Student: The target is Mini-circle protein, from Actinomycetes: MYALPEKTTGPERELLEAMLDRGRLALVENARGLSEADARRRLVPSLTTPIALVKHAAVAERRWFQWLIAGLDEAEIDGPSTPGDPSFVVTEEETVDDVIAEYERTSARSREIAAGFSLDDRWTHPVVGEVTLRFVYLFLIEELARHTGHGDILREQLTAR

The starting minibinder is: MPRWLRDFIERFSEIMNSDLSDEEKFDRLVALLNEYASYLSSPEGIRAAVEAIAEHLGMSEEDAKRLLAALFFH

Computed backbone of the complex, before any changes:
């Protein structure tokens, strides 16, 4: 079960930010407190595990905010940013707490970058075409909600009372 | 054409031109993109792939971009 966002009224930007932050927290909470073994347990054929979903979310945020919006090249981005299956890879050295802390740092960096722009500012994505910051917020809200749903089911199975 | 791109488009074209169902083609193309993810993470690699797909498969660059977007964000 996940909480309502901190804001349900106010300017559109503040609502988008509250919804995105709720999605970030909900995804993290699916991994938080799991043993290292449970966080990595493969319950489905895909690479989807509670810890991998958090890792993937950090990659997604780096690609939207650091790579696209801030225009950083791969050498300048502050962590893994390869899309696809590589974004779900978690090493044996990375703990649940490490991956959560890294995603929280990535989220903070995303907020810093976004603060410099308006909702209608535009970028050209190589395959999507023109996107606005408003679109990026909506896309990430949807993506995190989808992955939180995946994580809810995984956690239910892992903690099967 | 770089070797990785030549290999990529050859395999991409083989899947697209196969007798597989659309669903099976989609799954195979997603797997192919994952194999080349490091090349497809940069704007240069993505643009090269768009151009190669459009040229090799006889579609517009806009259609190649839509196809790649669907594969990336599946």
């Amino acid at each position: 079960m996940y909480a309502l966002p901190e804001k349900t009224t106010g300017p559109e930007r503040e609502l988008l930010e509250a919804m995105l932050d709720r999605g970030r927290l909900a995804l993290v909470e699916n991994a938080r407190g799991l043993s290292e073994a449970d966080a990595r347990r493969r319950l489905v054929p895909s690479l989807t595990t509670p810890i991998a979903l958090v890792k993937h979310a950090a990659v997604a945020e780096r690609r939207w905010f650091q790579w696209l919006i801030a225009g950083l090249d791969e050498a300048e981005i502050d962590g893994p940013s390869t899309p696809g299956d590589p974004s779900f890879v978690v090493t044996e050295e990375e703990t649940v707490d490490d991956v959560i802390a890294e995603y929280e740092r990535t989220s903070a960096r995303s907020r810093e970058i976004a603060a410099g722009f308006s909702l209608d500012d535009r970028w050209t994505h190589p395959v999507v075409g023109e996107v606005t910051l408003r679109f990026v917020y909506l896309f990430l809200i949807e993506e995190l909600a989808r992955h939180t749903g995946h994580g809810d089911i995984l956690r239910e199975q892992l903690t099967a009372r | 054409m770089p070797r990785w791109l030549r290999d990529f488009i050859e395999r991409f074209s083989e899947i697209m031109n196969s007798d597989l169902s659309d669903e099976e083609k989609f799954d195979r193309l997603v797997a192919l993109l994952n194999e080349y993810a490091s090349y497809l993470s940069s704007p240069e690699g993505i643009r090269a792939a768009v151009e190669a797909i459009a040229e090799h498969l006889g579609m517009s660059e806009e259609d190649a971009k839509r196809l790649l977007a669907a594969l990336f964000f599946h």

Tutor: Every structure and outcome we discuss is a computed prediction, not a measurement.

Student: Should I prioritize S38E with F72M when choosing which binders to make?

Tutor: Yes, predicted binding rises sharply, and this variant becomes the incumbent, the design that edits now build on. In the binder's second helix, Ser38 only grazes target Thr82, whereas the longer Glu38 rests against it and forms a hydrogen bond. In the fourth helix, Met72 loses most of the contact Phe72 has with target Val127. The new hydrogen bond is a plausible source of the gain, but this step doesn't separate the edits.

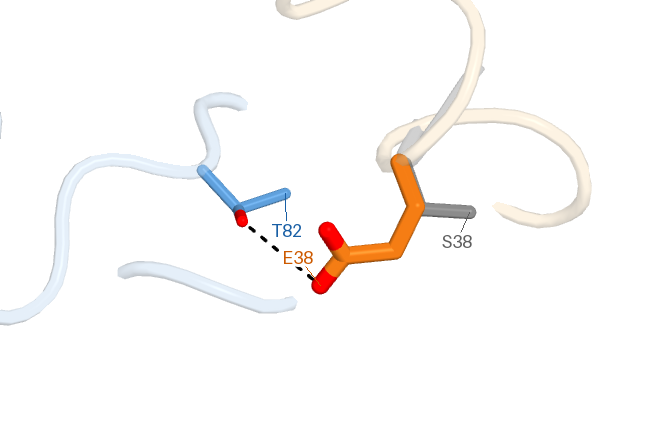
S38E is shown beside target Thr82, with the old side chain gray, the new one orange and the target's residues blue. In every panel, a dashed line is a polar contact in that particular model; some don't hold up in repeat predictions, and the text doesn't count them.

Student: Will E38Q with F73I let the binder engage the target more strongly?

Tutor: No, far less strongly in the prediction, so the incumbent stays. Its Phe73, in the fourth helix, nestles among target Trp64, His125, Val128 and Phe139. Isoleucine may fill that largely aromatic pocket poorly, and glutamine may alter the bond to target Thr82. The variant has no reliable modelled pose to check either idea against.

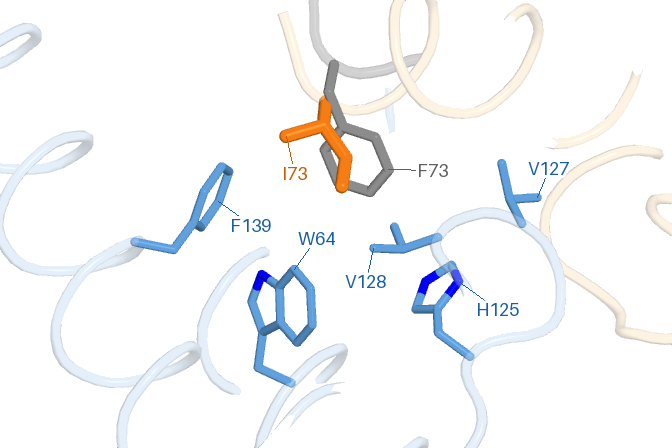
F73I is shown with target Trp64, His125, Val128 and Phe139.

Student: Is the variant with I46V and K65M a stronger binder?

Tutor: No, it's predicted to be much weaker and is dropped. In the incumbent, Ile46 of the third helix lies against target Trp67 and Pro126, while Lys65 of the fourth leans on target Val127. A shorter side chain at 46 could loosen the fit against those rings, but the variant can't be placed with confidence, so its contacts are unknown.

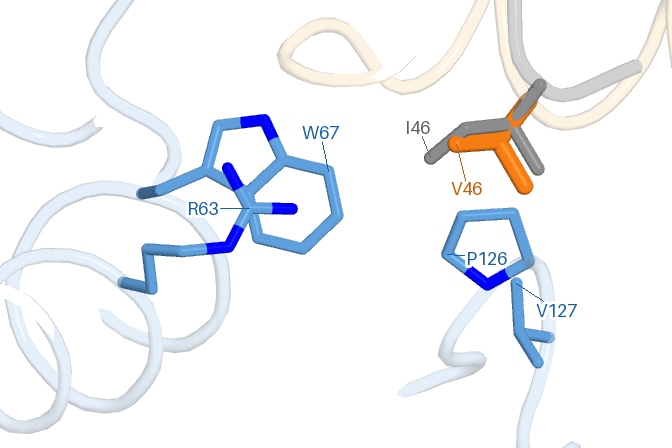
I46V is shown with target Arg63, Trp67, Pro126 and Val127.

Student: Is the variant with P43M and K65Y predicted to be the better binder here?

Tutor: No, it's predicted to be far worse, and the incumbent holds. In the binder's third helix, Met43 keeps proline's contact with target Trp67 and adds target Pro126. Binder Tyr65 meets that same Pro126 instead of target Val127, which loses binder Leu68 and gains Ile46 and Met72. The bulkier side chains may shift the fit unfavorably despite the new contacts.

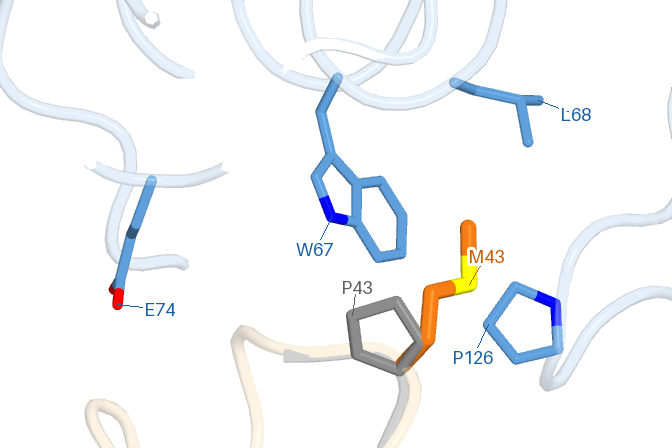
P43M is shown with target Trp67, Leu68, Glu74 and Pro126.

Student: Hypothetically, would N34S with K65R make this binder worse or better?

Tutor: Much worse, by the prediction, so neither edit is kept. Asn34, in the binder's second helix, hydrogen-bonds to both the backbone and side chain of target Asp85. The shorter serine still touches it but makes neither bond, which may explain the drop. Binder Arg65 stays against target Val127. Elsewhere, binder Glu38 and Ile46 lose their packing against target Thr82 and Trp67, respectively.

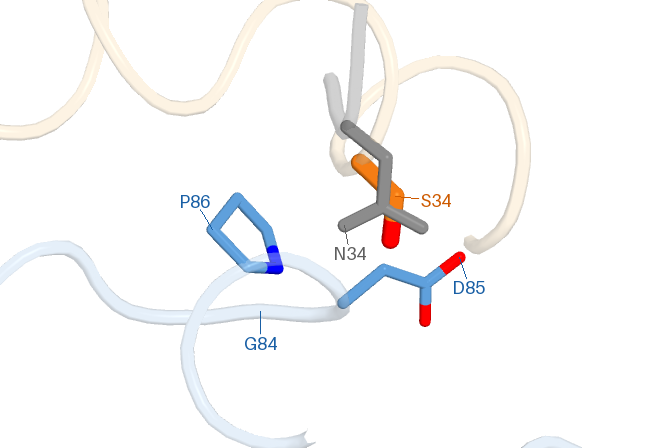
N34S is shown with target Gly84, Asp85 and Pro86.

Student: What happens to binding when the binder carries A69F and F73V?

Tutor: It's expected to deteriorate badly, leaving the incumbent in place. Binder Ala69 sits against target Val127, where a phenyl ring may not fit, and valine is probably too small to replace binder Phe73 in its pocket. No dependable pose emerges, so both explanations are inferences from the incumbent.

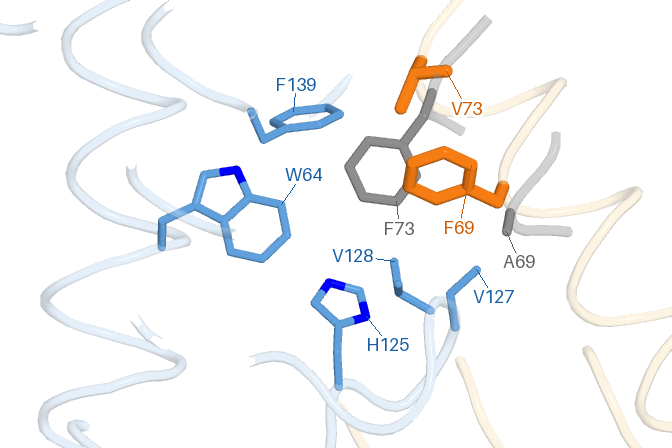
F73V and A69F are shown with target Trp64, His125, Val127, Val128 and Phe139.

Student: Should I prioritize E38V with S41A?

Tutor: There's no particular reason to: predicted binding is about unchanged, and the incumbent stays. Binder Ser41 hydrogen-bonds to target Arg63 through its own backbone, which alanine does too. Binder Val38 loses the hydrogen bond to target Thr82 and hardly reaches it. That bond therefore looks dispensable here, a reason for caution in crediting it for the first step.

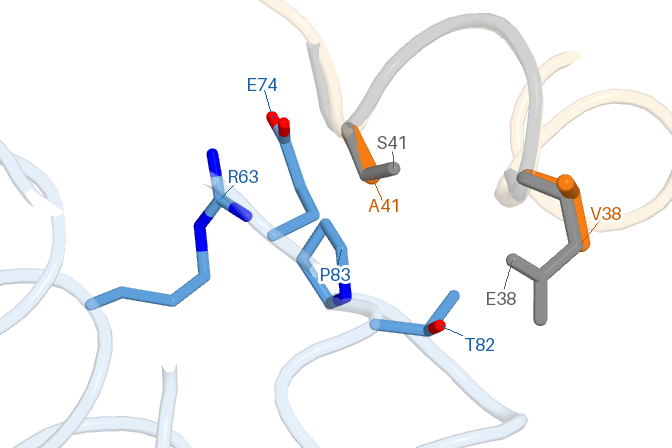
S41A and E38V are shown with target Arg63, Glu74, Thr82 and Pro83.

Student: Will I46V with K65R let the binder engage the target more strongly?

Tutor: No, modelled binding is far weaker, and the pair is set aside. Binder Val46 keeps target Pro126 and picks up Val127, but no longer reaches Trp67. Binder Arg65 holds the lysine's contact with target Val127, while binder Glu38 loses its packing against target Thr82. Both variants with I46V fare badly, suggesting that isoleucine's extra carbon matters, though neither tests it alone.

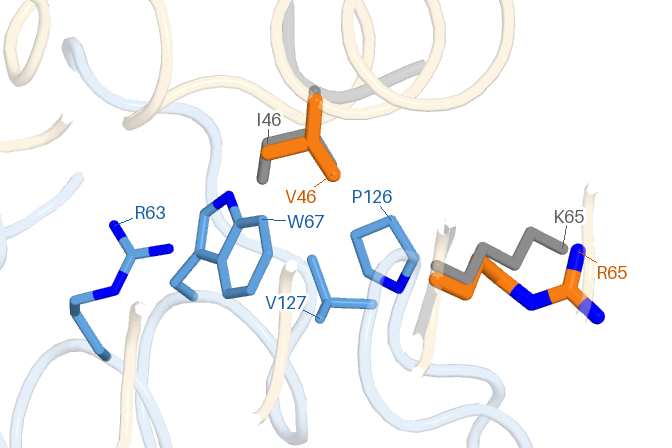
I46V and K65R are shown with target Arg63, Trp67, Pro126 and Val127.

Student: Is the variant with A37Y and P43Y a stronger binder?

Tutor: Yes, it's predicted to be much stronger and becomes the incumbent. In the binder's second helix, Ala37 meets only target Pro86, whereas Tyr37 spreads across Pro83, Gly84 and Pro86. Proline rings and the exposed backbone of glycine generally make a good surface for an aromatic ring. Binder position 43 trades target Trp67 for Pro126, and binder Glu38 lets go of target Thr82. Either tyrosine, or both, could supply the gain.

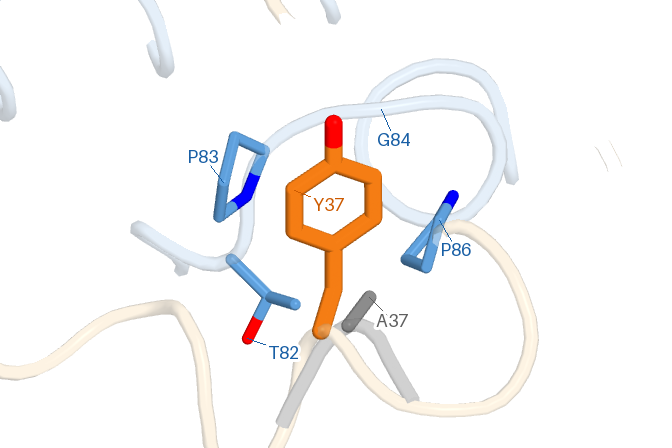
A37Y is shown with target Thr82, Pro83, Gly84 and Pro86.

Student: Is the variant with Y43G and A69Y predicted to be the better binder?

Tutor: No, it's predicted to be far worse and isn't kept. Glycine removes the ring lying against target Pro126 and may loosen the binder's third helix. Tyrosine at binder position 69 may crowd target Val127, as suspected for phenylalanine. The pose is too uncertain to confirm either effect.

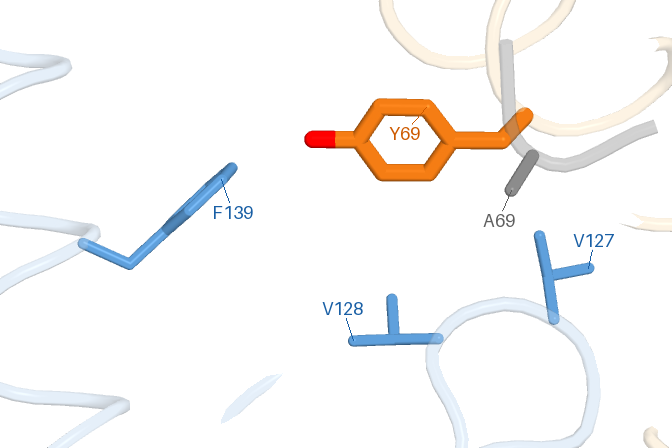
A69Y is shown with target Val127, Val128 and Phe139.

Student: Hypothetically, would Y37G with Y43R make binding worse or better?

Tutor: Neither, according to the prediction, so the incumbent stands. Binder Gly37 gives up the tyrosine's contacts and only brushes target Thr82. Binder Arg43 leaves target Pro126 to lie along Trp67 and hydrogen-bond to its backbone. A loss at one position may be cancelling a gain at the other.

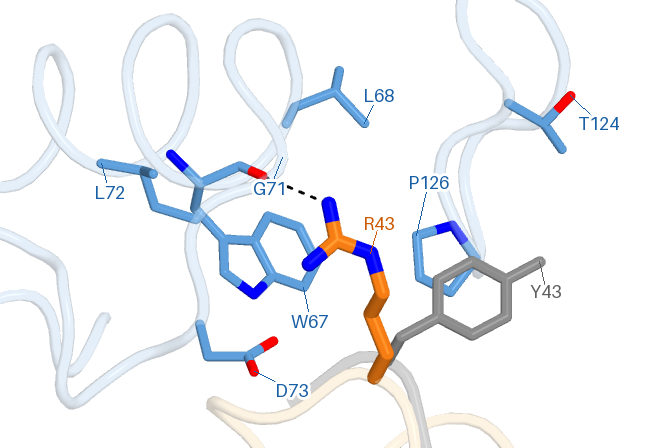
Y43R is shown with target Trp67, Leu68, Gly71, Leu72 and Pro126.

Student: What happens when the binder carries Y43R and A48Q?

Tutor: Predicted binding improves, and this is the new incumbent. Binder Arg43 again exchanges target Pro126 for packing and a backbone hydrogen bond at Trp67, this time with binder Tyr37 in place. Arginine suits such a site because its long chain can lie against a ring while its tip donates hydrogen bonds. Position 48, in the binder's third helix, has no lasting target contact as alanine or glutamine. That points to the arginine, although Gln48 could help indirectly.

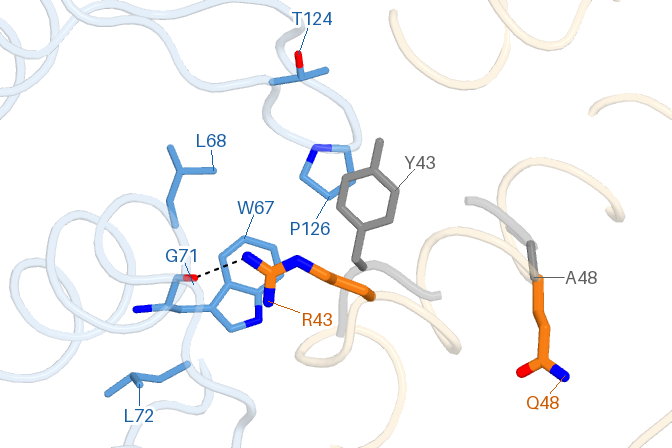
Y43R and A48Q are shown with target Trp67, Leu68, Gly71, Leu72 and Pro126.

Student: Should I prioritize N34D with F73Q?

Tutor: No, predicted binding falls steeply, so keep the incumbent. Binder Asp34 retains the bond to the backbone of target Asp85, but loses the side-chain bond and brings two negative charges together. The polar Gln73 makes no consistent contact with the target pocket that binder Phe73 fills. Either change could be costly.

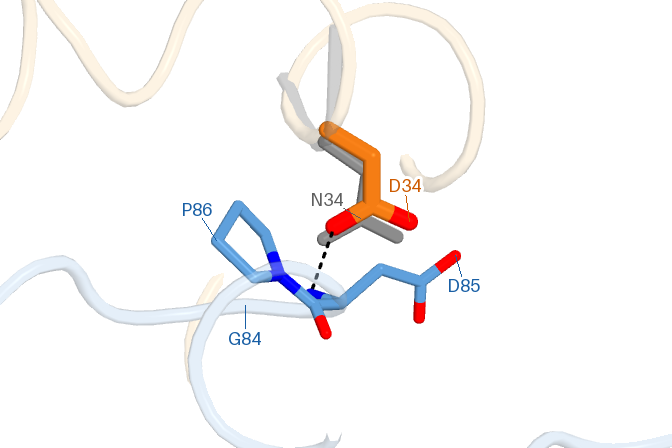
N34D is shown with target Gly84, Asp85 and Pro86.

Student: Will S41E with R43E let the binder engage more strongly?

Tutor: No, less strongly as modelled, and neither edit carries forward. Binder Glu41 keeps the backbone bond to target Arg63, adds contact with Glu74 and Thr82, and hydrogen-bonds to the latter. Binder Glu43, however, loses arginine's hold on target Trp67 and only skims the surface. That loss may outweigh the additions, and extra negative charge near target Glu74 may also hurt.

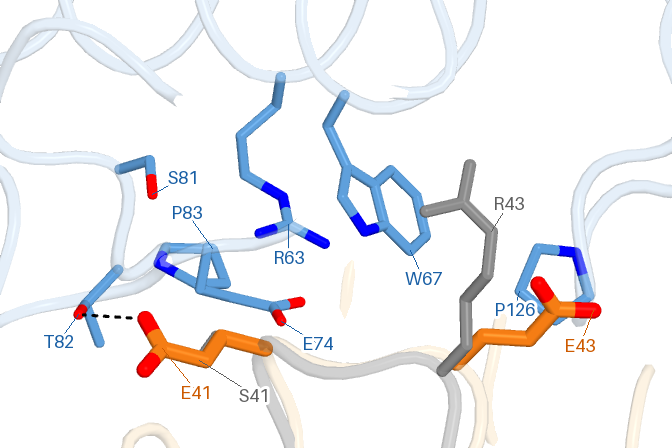
S41E and R43E are shown with target Arg63, Trp67, Glu74 and Thr82.

Student: Is the variant with S41R and K65R a stronger binder?

Tutor: No, it's expected to bind about as well, and the incumbent remains. Binder Arg41 keeps the backbone bond to target Arg63, rests against Glu74 and Thr82, and hydrogen-bonds to Ser81 and Thr82. Binder Arg65 stays on target Val127, joined by binder Met72. The contacts don't explain why nothing is gained. Since K65R seems tolerated here, N34S and I46V look the likelier causes of the drops in its earlier pairings.

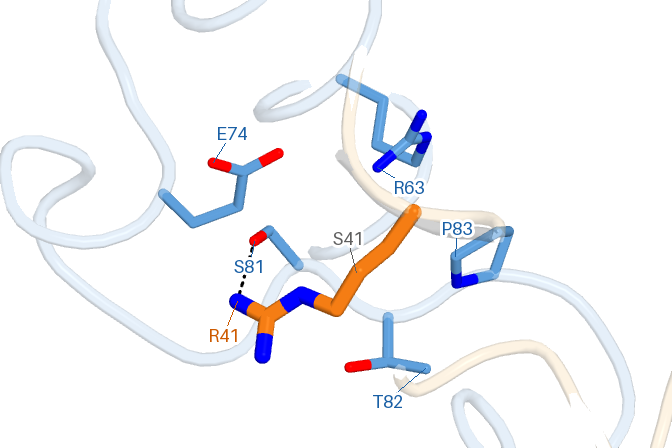
S41R is shown with target Arg63, Glu74, Ser81 and Thr82.

Student: Is the variant with S41A and R43G predicted to be the better binder?

Tutor: No, it's predicted to be worse and is dropped. Binder Ala41 preserves the backbone bond to target Arg63, but binder Gly43 loses the packing and hydrogen bond at target Trp67. S41A appears harmless in its earlier pairing, so the missing arginine is the more probable cause.

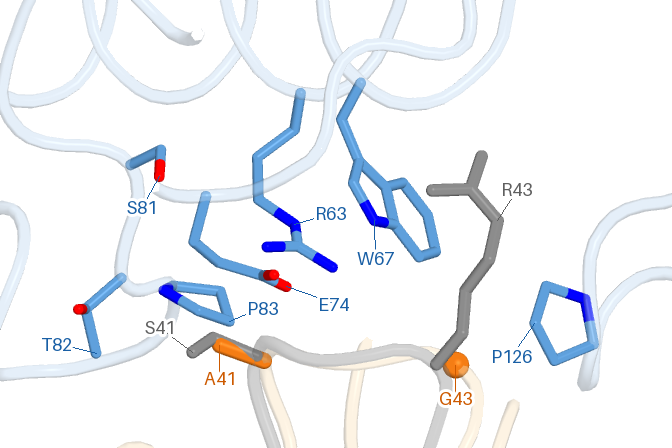
S41A and R43G are shown with target Arg63, Trp67, Glu74 and Pro126.

Student: Hypothetically, would L68P with A69L make this binder worse or better?

Tutor: Far worse in the prediction, so the incumbent stays. Its Leu68 and Ala69 both sit against target Val127. In the variant, Leu69 keeps that contact, but Pro68 has no stable one. Proline lacks the backbone hydrogen that a helix relies on and may distort the fourth helix, while the larger residue at 69 could add strain.

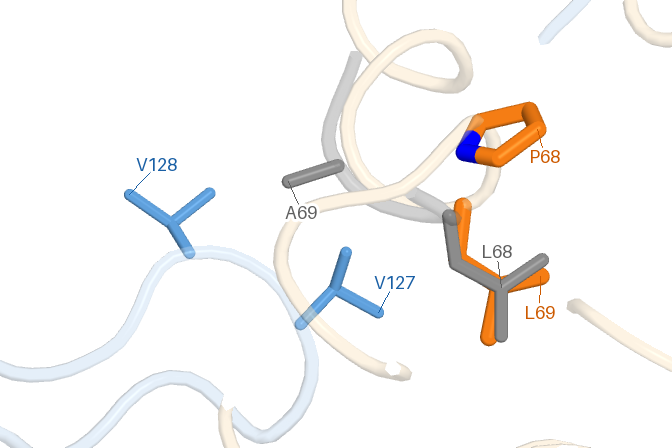
A69L and L68P are shown with target Val127 and Val128.

Student: What happens to binding with S42T and L68D?

Tutor: It's predicted to deteriorate greatly, and the pair isn't kept. Binder Ser42, in a loop, bonds to target Glu74 through its own backbone, and branched threonine might disturb that turn. Aspartate replaces binder Leu68 with a charge beside the target's nonpolar Val127. Without a trustworthy pose, these remain guesses.

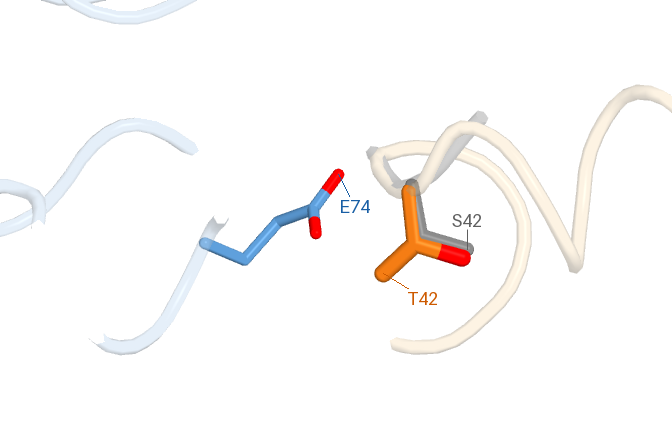
S42T is shown with target Glu74.

Student: Which design comes out best overall?

Tutor: The incumbent from the step with Y43R and A48Q. Relative to the start it carries A37Y, S38E, P43R, A48Q and F72M, and it is predicted to bind far better, with a confidently modelled interface.

Its sequence is: MPRWLRDFIERFSEIMNSDLSDEEKFDRLVALLNEYYEYLSSREGIRQAVEAIAEHLGMSEEDAKRLLAALMFH

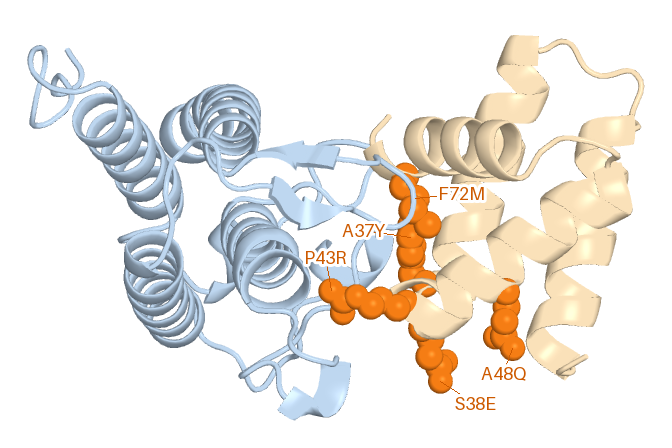
The whole final complex is shown with the target pale blue, the binder pale orange and the side chains that differ from the start as orange spheres.

Student: So what does this target want from a binder?

Tutor: The predictions favor contacts spread over three binder helices, though paired edits leave each position's share uncertain. In the second helix, they favor Asn34 for hydrogen bonds to target Asp85, and an aromatic Tyr37 across target Pro83, Gly84 and Pro86. In the third, they favor Arg43 along target Trp67, and Ile46 bridging target Trp67 and Pro126. In the fourth, they favor nonpolar Leu68, small Ala69 and a long lysine or perhaps arginine at 65 around target Val127, with binder Phe73 in the pocket of target Trp64, His125, Val128 and Phe139. Binder positions 38 and 41 look more forgiving, and Ser41 and Ser42 make their bonds through the backbone.

The variants that fare poorly suggest what to avoid in the binder: serine or aspartate at 34, glycine or glutamate at 43, a shorter side chain at 46, proline or a negative charge at 68, bulk at 69, and loss of the aromatic ring at 73.